Student: The site on UPF0235 protein IPK28_11850, from Devosiaceae, mixes oily helical side chains with charged residues and a short strand. How can a nanobody cover the nonpolar surface while satisfying the polar groups around it?

The target is: MNLRVTPNAGVDRIDGVERRDDGTEVLRVRVRAVPDRGRANAAVAELLAALLGVPRTAIALTSGETSRLKTVRVQGDSEAIRKRLAPLDPGAGG

The starting nanobody, numbered sequentially along the chain, is: EVQLVESGGGVVQPGGSLRLSCVASRIYGRIEYVAWYRQTPGNQRDWLATITSDDQTNYADSVKGRFTVSRDNAKNTVYLQMNSLRPEDTALYYCRDILRGYWGQGTLVTVSS

Predicted complex (target, then binder):
């Protein structure tokens, strides 16, 4: 699951799904936490766990620890997770 | 004018129960991802529970087994059922629209004999 993270924002929120030029999809996320010492990464993981209704331990950062473009792995039923994300991407039907 | 409105707070004895409600106004649309938080004086808001658009729930360890989140989609309402209340549960309780980052005004729960 690919993310574009904006740290040090005025609000913790989900902005929606963005499609990049290479065809990958990223979920755009804002967090108030500063981008240092894993604080933004922790805030993102907590927001995603709350969003998806999964345990915090089901969220693992797999790449992009110091980058705004991050990849996380979500443990669980892939179809259930896809269904929970579907309302965020109105263009996914294409 | 989008608003979340919490209700159901009040005074209850230890061991008692309360049910809180979080309702969005009709002009707000569906509240799809909702979390409950509480805040005691001098502290930040603590996350308690979340319900997703497909009714999956997750709870903080401090309330697991005592609190239950549910949803009535026909009424665009999310509930927090609080059982076995303790004095430590005395707090201002908030609901939050996770996607938009909006908060309700809070409803006060006091657990006292």
């Amino acid at each position: 699951m690919n993310l574009r993270v904006t740290p040090n924002a005025g609000v913790d929120r989900i902005d929606g799904v963005e499609r990049r030029d290479d065809g990958t999809e990223v979920l755009r996320v804002r967090v108030r936490a500063v981008p240092d010492r894993g604080r933004a990464n922790a805030a993102v993981a907590e927001l995603l766990a709350a969003l998806l209704g999964v345990p915090r331990t089901a969220i693992a950062l797999t790449s992009g620890e110091t980058s705004r473009l991050k990849t996380v792995r979500v443990q669980g039923d892939s179809e259930a997770i896809r269904k929970r994300l579907a309302p965020l991407d109105p263009g996914a039907g294409g | 004018e989008v608003q979340l409105v919490e209700s159901g707070g009040g005074v209850v004895q230890p061991g008692g129960s309360l049910r809180l409600s979080c309702v969005a106004s009709r002009i707000y649309g569906r509240i799809e991802y909702v979390a409950w938080y509480r805040q005691t004086p001098g502290n930040q808001r603590d996350w308690l529970a979340t319900i997703t658009s497909d009714d999956q729930t997750n709870y903080a360890d401090s309330v697991k087994g005592r609190f239950t989140v549910s949803r009535d989609n026909a009424k665009n309402t999310v509930y927090l059922q609080m059982n076995s209340l303790r004095p430590e549960d005395t707090a201002l309780y908030y609901c939050r629209d996770i996607l938009r980052g909006y908060w309700g005004q809070g409803t006060l729960v006091t657990v006292s004999s």

Tutor: We can compare replacements in the binder with the running best, initially this starting design. Every structure and binding outcome here is computed, not measured.

Student: The first trial is L99Y, in CDR3. The binder's L99 rests against target I14 and L88 and forms a backbone-to-backbone hydrogen bond with I14. What does tyrosine do?

Tutor: Predicted binding is much weaker, and no reliable pose emerges. The larger, rigid ring probably fits poorly beside the paired backbones.

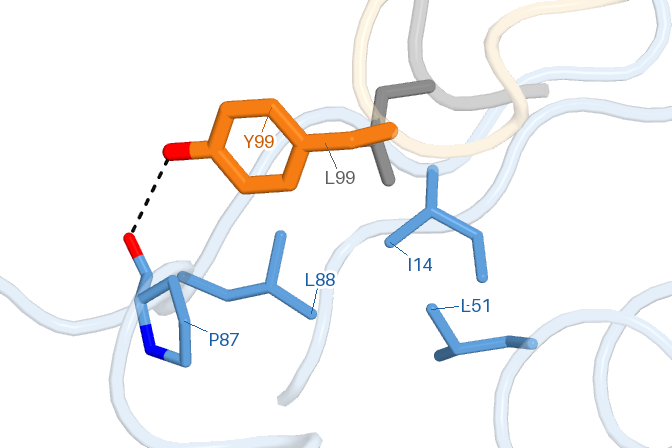
L99Y is shown near target I14 and L88, with the old side chain gray, the new one orange and target residues blue. Only one of the repeated predictions is pictured each time, with dashes for its possible hydrogen bonds; the discussion ignores those that don't recur across predictions.

Student: What about Y33F, R96H and G101R? Y33, in CDR1, contacts target L51 and L88 and hydrogen-bonds to target R84's backbone. In CDR3, R96 bonds to target D12's backbone, while G101 grazes target V11, D12 and R13.

Tutor: The calculation strongly disfavors this set and cannot place the binder with confidence. Phenylalanine lacks tyrosine's hydroxyl, histidine shortens position 96, and arginine enlarges 101. Any of these could matter.

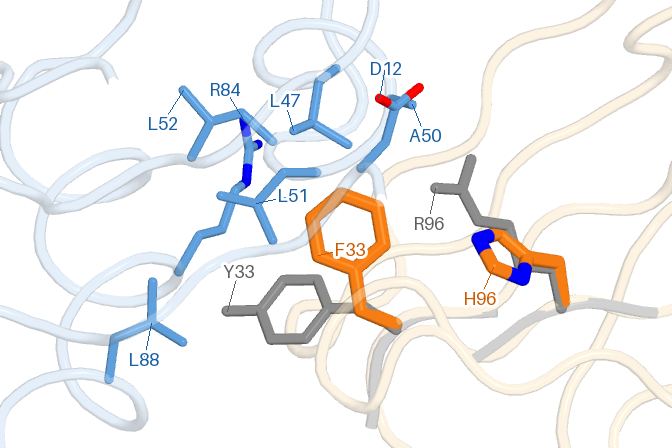
Y33F and R96H are laid onto the earlier pose near target D12, L51 and R84.

Student: Take E32D, Y33R and T57I. E32 brushes target P87, Y33 lies on the target leucines, and T57, in CDR2, has no stable contact.

Tutor: This comes out far behind in the prediction, with no dependable pose. Putting a charge against leucines is a plausible cause, though the trial doesn't isolate it.

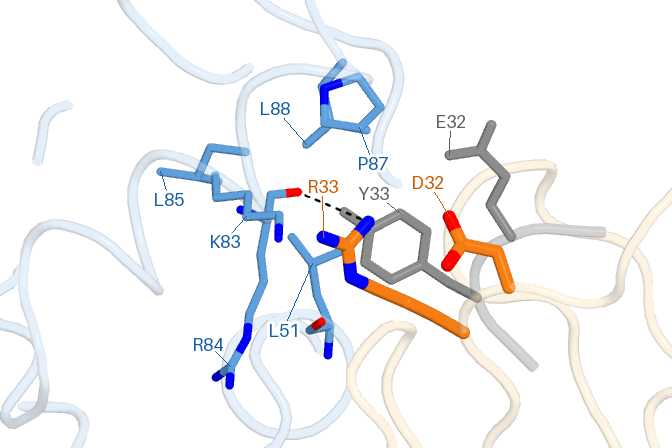
Y33R and E32D appear with target L51, R84, P87 and L88.

Student: How does L99V fare, shortening the side chain that meets target I14 and L88?

Tutor: It is favored by the calculation and becomes the running best. V99 keeps both the backbone bond and the packing with target I14, though not the L88 contact. Binder N58 also gains a hydrogen bond to target G53's backbone. Valine branches close to the main chain and prefers extended conformations, which may suit pairing with a strand.

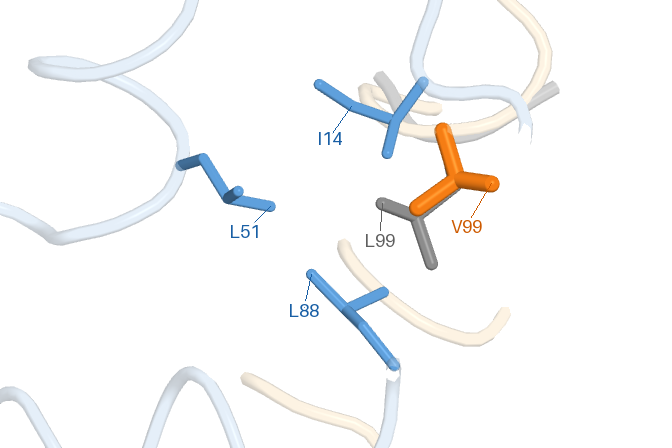
L99V is shown beside target I14, L51 and L88.

Student: On that design, consider T50V, S53T and G101W. In CDR2, T50 hydrogen-bonds to target A50's backbone and S53 skims target P87. G101 lightly meets target residues 11 to 13.

Tutor: Together they are predicted to be very harmful, leaving the pose uncertain. Valine has threonine's shape without its bonding hydroxyl, and tryptophan may crowd the target loop, but their effects can't be separated.

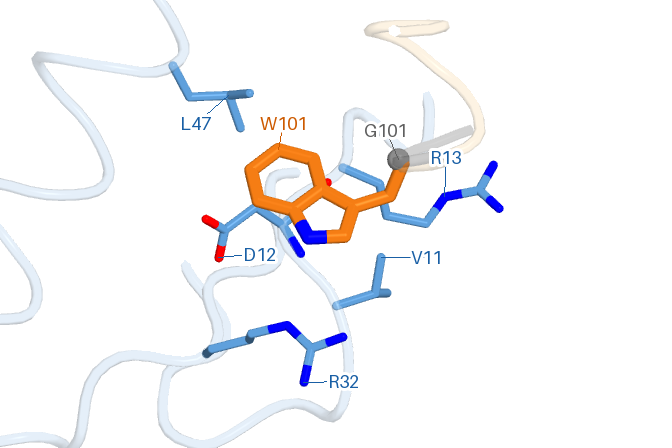
G101W is laid onto the earlier pose near target V11, D12 and R13.

Student: And R96Y, I98M and R100G, all in CDR3? R96 now just brushes target D12, L47 and A50. I98 sits against target A50 and L51, and R100 grazes target V11 and R13.

Tutor: Predicted binding is far weaker, with no trustworthy placement. Methionine and glycine may loosen the loop, or tyrosine may fit badly at 96.

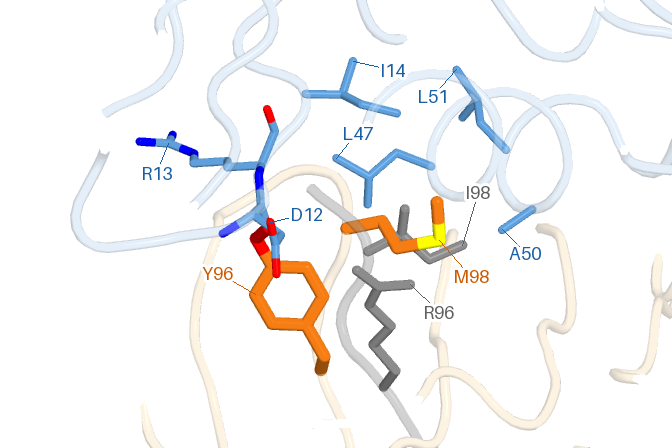
I98M and R96Y appear with target D12, L47, A50 and L51.

Student: Suppose R96Y comes with Y33N instead. R96 has those light contacts, while Y33 covers target L51, P87 and L88 and bonds to target R84's backbone.

Tutor: The pair is heavily disfavored by the calculation, and its contacts are unresolved. Asparagine can hydrogen-bond but lacks the ring's reach and broad surface. That may explain the loss, although R96Y could contribute.

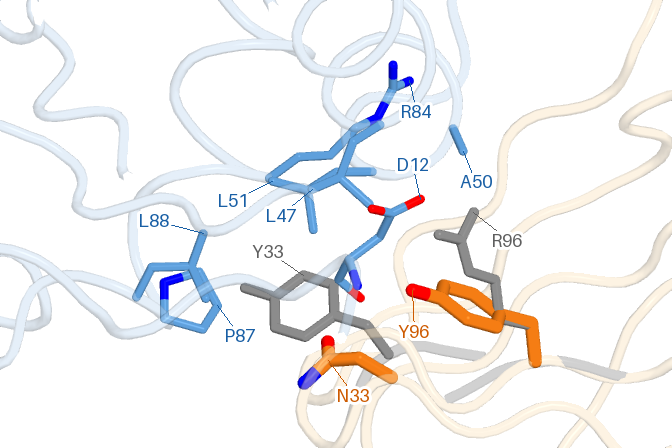
Y33N and R96Y are laid onto the earlier pose near target D12, L51, R84 and L88.

Student: What happens with D55G alone? This CDR2 aspartate has no lasting target contact.

Tutor: It comes out behind in the prediction. G55 makes no stable contact either, and binder V99 loses its packing against target I14. The effect seems indirect, with no clear cause.

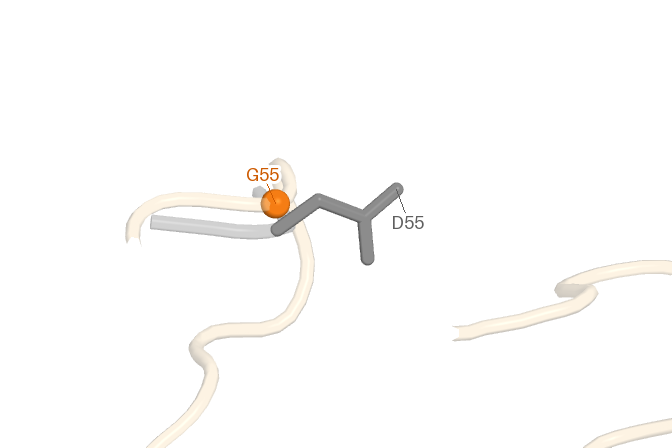
D55G is shown with no target residue close enough to draw.

Student: What if D55G accompanies S53P and T57V? S53 lightly touches target P87, T57 now grazes target R84, and D55 has no steady partner.

Tutor: Predicted binding is stronger, so all three join V99 in the running best. Binder P53 nestles against target P87, G55 and V57 make no stable contacts, and N58 loses its bond to target G53. Proline may stiffen CDR2 while adding nonpolar contact, but it can't take sole credit. Notice that a replacement disfavored alone can belong to a favored combination.

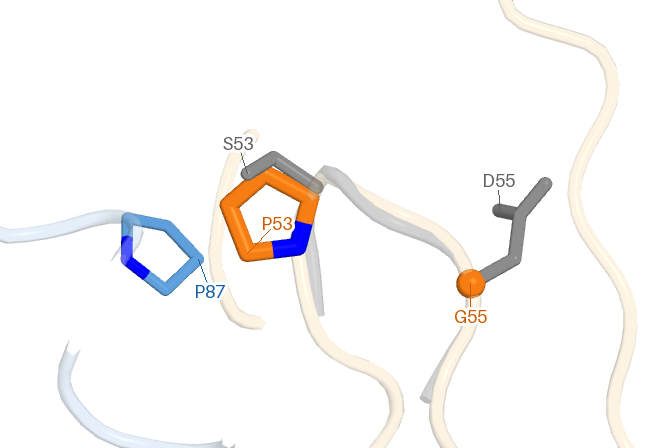
S53P and D55G are shown with target P87.

Student: Then how about P53R, replacing the proline that rests on target P87?

Tutor: That is predicted to be harmful. Arginine finds no steady partner, suggesting that a compact ring suits this spot better than a long, charged chain.

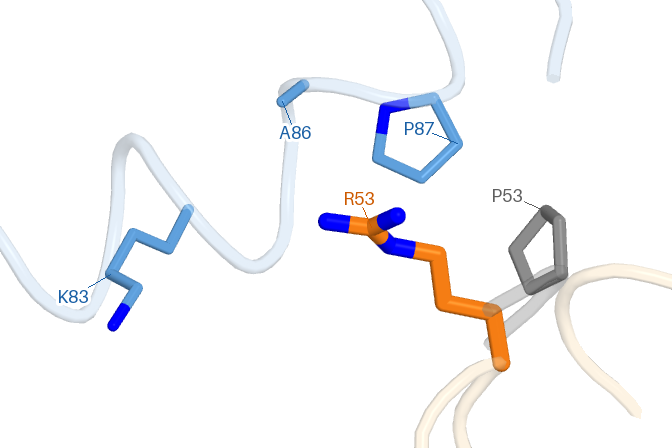
P53R appears near target K83, A86 and P87.

Student: Consider Y33F, I98Q and G101V. Y33 contacts target L51, R84, P87 and L88, still bonding to R84's backbone. I98 meets target A50 and L51, and G101 skims target residues 11 to 13.

Tutor: The prediction puts this far behind, without a credible pose. Removing the hydroxyl, placing an amide on a nonpolar patch and enlarging the glycine are all possible causes.

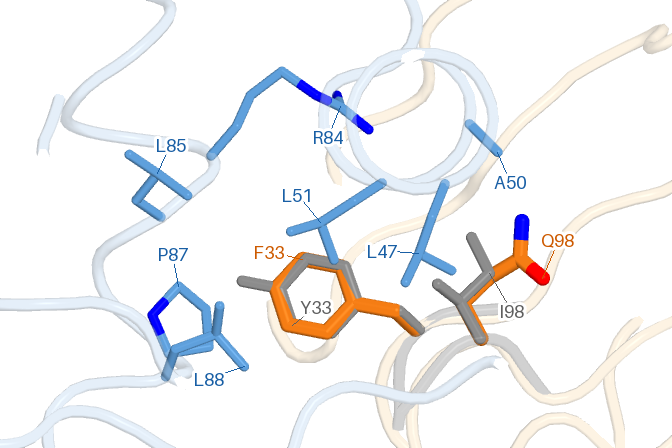
Y33F and I98Q are laid onto the earlier pose near target A50, L51, R84 and L88.

Student: What of P53S, D54Y and G101S? P53 lies against target P87, D54 brushes that same residue, and G101 has its glancing contacts with target residues 11 to 13.

Tutor: They are strongly disfavored by the calculation, and no binding arrangement is convincing. Serine at 53 allows a pose in earlier designs, so the other replacements, or the combination, may be responsible.

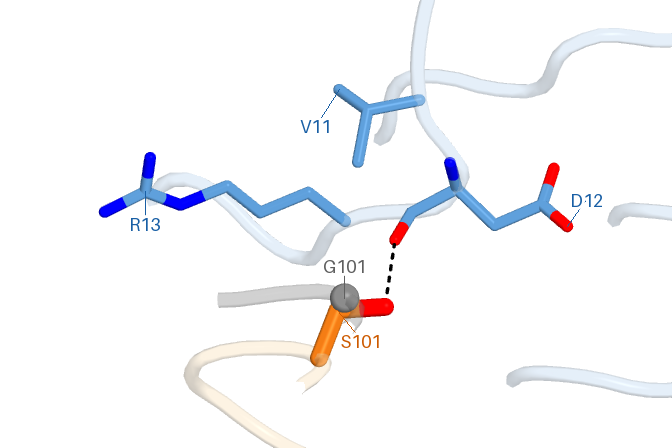
G101S is shown beside target V11, D12 and R13.

Student: How do I98V and V99W fare? I98 rests on target A50 and L51. V99 packs against target I14, and its backbone bonds to target R13 and I14.

Tutor: Predicted binding is much weaker, with no reliable contacts to read. Tryptophan may be too bulky, echoing tyrosine at 99, though trimming I98 could also cost packing.

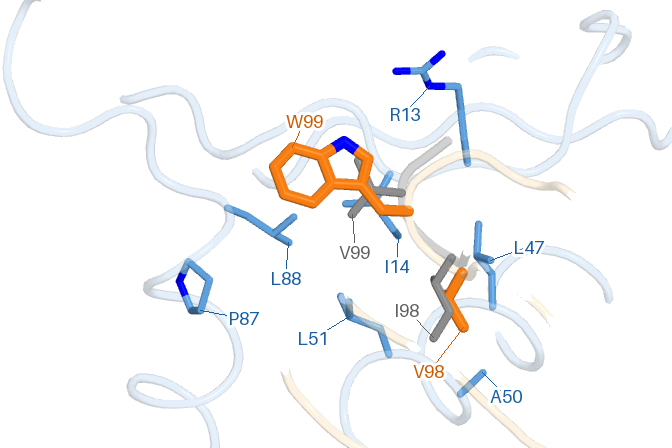
I98V and V99W appear with target I14, A50, L51 and L88.

Student: And V99A alone, at that position beside target R13 and I14?

Tutor: It is predicted to be very harmful. The binder adopts a different pose, with A99 against target D12. A single methyl group is probably too little to hold the loop against target I14.

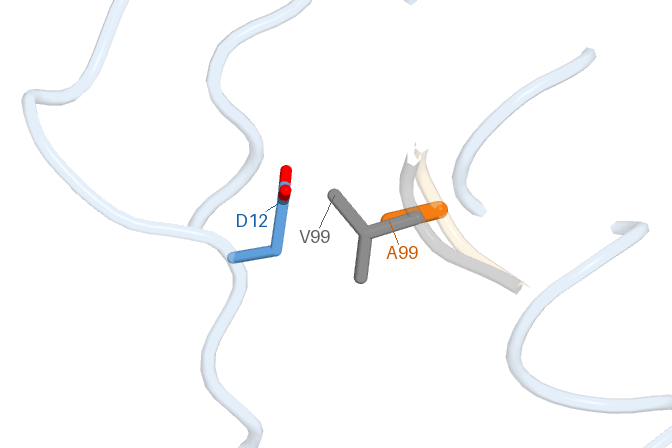
V99A is shown near target D12, with the old binder laid onto the new pose.

Student: Take Y28I and Q56K. Y28, in CDR1, has no stable contact, while Q56, in CDR2, leans on target K83.

Tutor: The pair comes out about level in the prediction, so the running best stays. Neither new residue holds a target contact, which suggests that the one with K83 is dispensable.

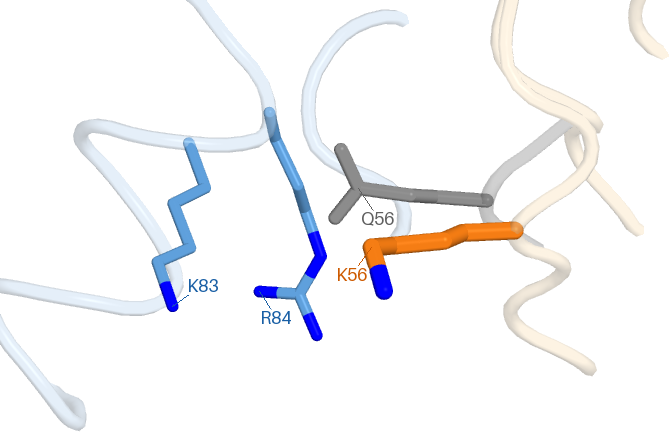
Q56K appears near target K83 and R84.

Student: What does V99N do, given valine's packing on target I14 and backbone bonds to target R13 and I14?

Tutor: Predicted binding is weaker. N99 keeps the bond to target R13 but loses both interactions with I14. A polar amide probably suits isoleucine poorly, though being nearer valine's size may explain why it costs less than alanine.

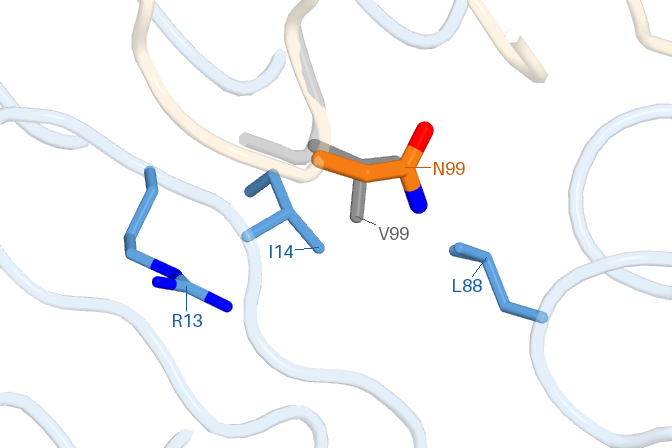
V99N is shown with target R13, I14 and L88.

Student: How about Q56S with R100Q? Q56 contacts target K83, and R100 grazes target V11 and R13.

Tutor: They are predicted to be harmless but no help, and aren't carried forward. S56 has no steady contact, while Q100 hydrogen-bonds to target R13. The gain and loss may cancel, or both may matter little.

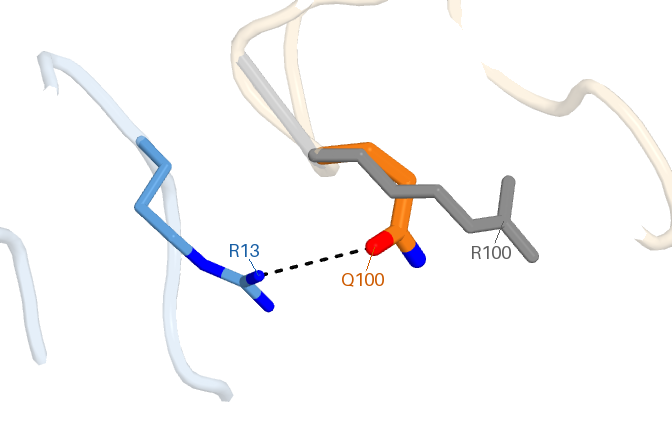
R100Q appears beside target R13.

Student: And Y28P with G29L? Neither CDR1 residue has a lasting target contact.

Tutor: This pair comes out ahead in the prediction and becomes the running best. Neither P28 nor L29 steadily touches the target, so their contacts don't explain the gain. Adding proline and removing glycine might restrict the loop to a useful shape.

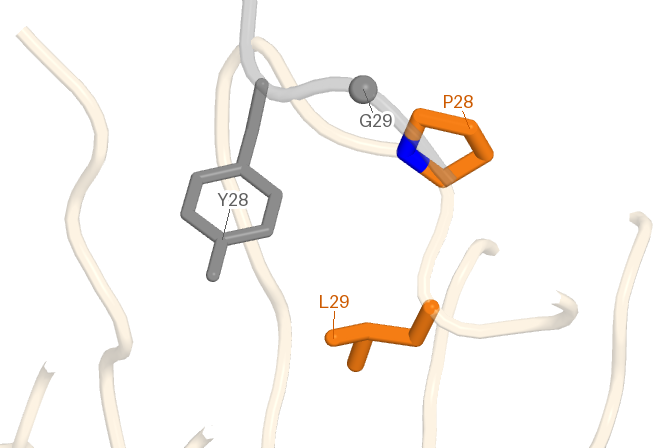
Y28P and G29L are shown with the old binder laid onto the new pose and no target residue close enough to draw.

Student: Which design is best overall?

Tutor: The one carrying Y28P, G29L, S53P, D55G, T57V and L99V. Its predicted binding is far stronger than the starting design's, and its interface is modelled with confidence.

Its sequence is: EVQLVESGGGVVQPGGSLRLSCVASRIPLRIEYVAWYRQTPGNQRDWLATITPDGQVNYADSVKGRFTVSRDNAKNTVYLQMNSLRPEDTALYYCRDIVRGYWGQGTLVTVSS

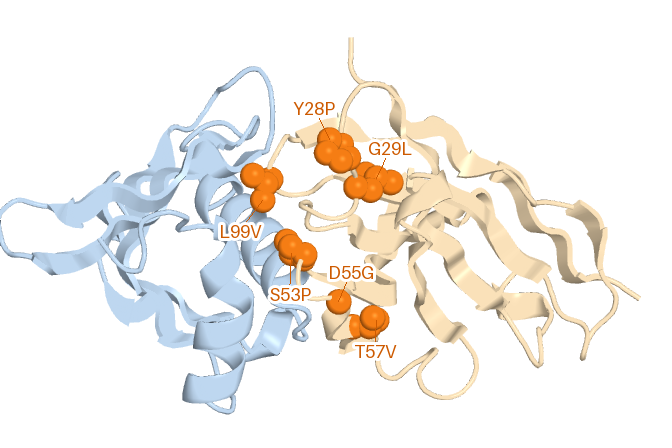
The whole final complex shows the target in pale blue and the binder in pale orange, with side chains that differ from the start as orange spheres.

Student: So what does this target want from a binder?

Tutor: The predictions favor closely fitted nonpolar contacts, supported by hydrogen bonds to the target's backbone. Binder Y33 offers both, covering target L51, R84, P87 and L88 and bonding to R84's backbone. I98 supplies a branched hydrocarbon for target A50 and L51, while T50 bonds to that alanine's backbone.

The clearest preference is at binder position 99, where valine pairs backbones with target I14 and, in the final model, packs against both I14 and L88. At binder position 53, proline is favored over arginine beside target P87.

Around these, target E46 takes a salt bridge from binder R96 and a hydrogen bond from framework Y37. Binder W47 covers target A50 and G53, and binder N58 also meets that glycine, though no trial tests Y37, W47 or N58. Outside the contact surface, the P28 and L29 pair is favored.

The predictions argue against aromatic, tiny or polar side chains at 99. They also favor keeping Y33, T50, R96, I98 and G101, with less certainty about each individually, since those are replaced only in combinations, all of them strongly disfavored.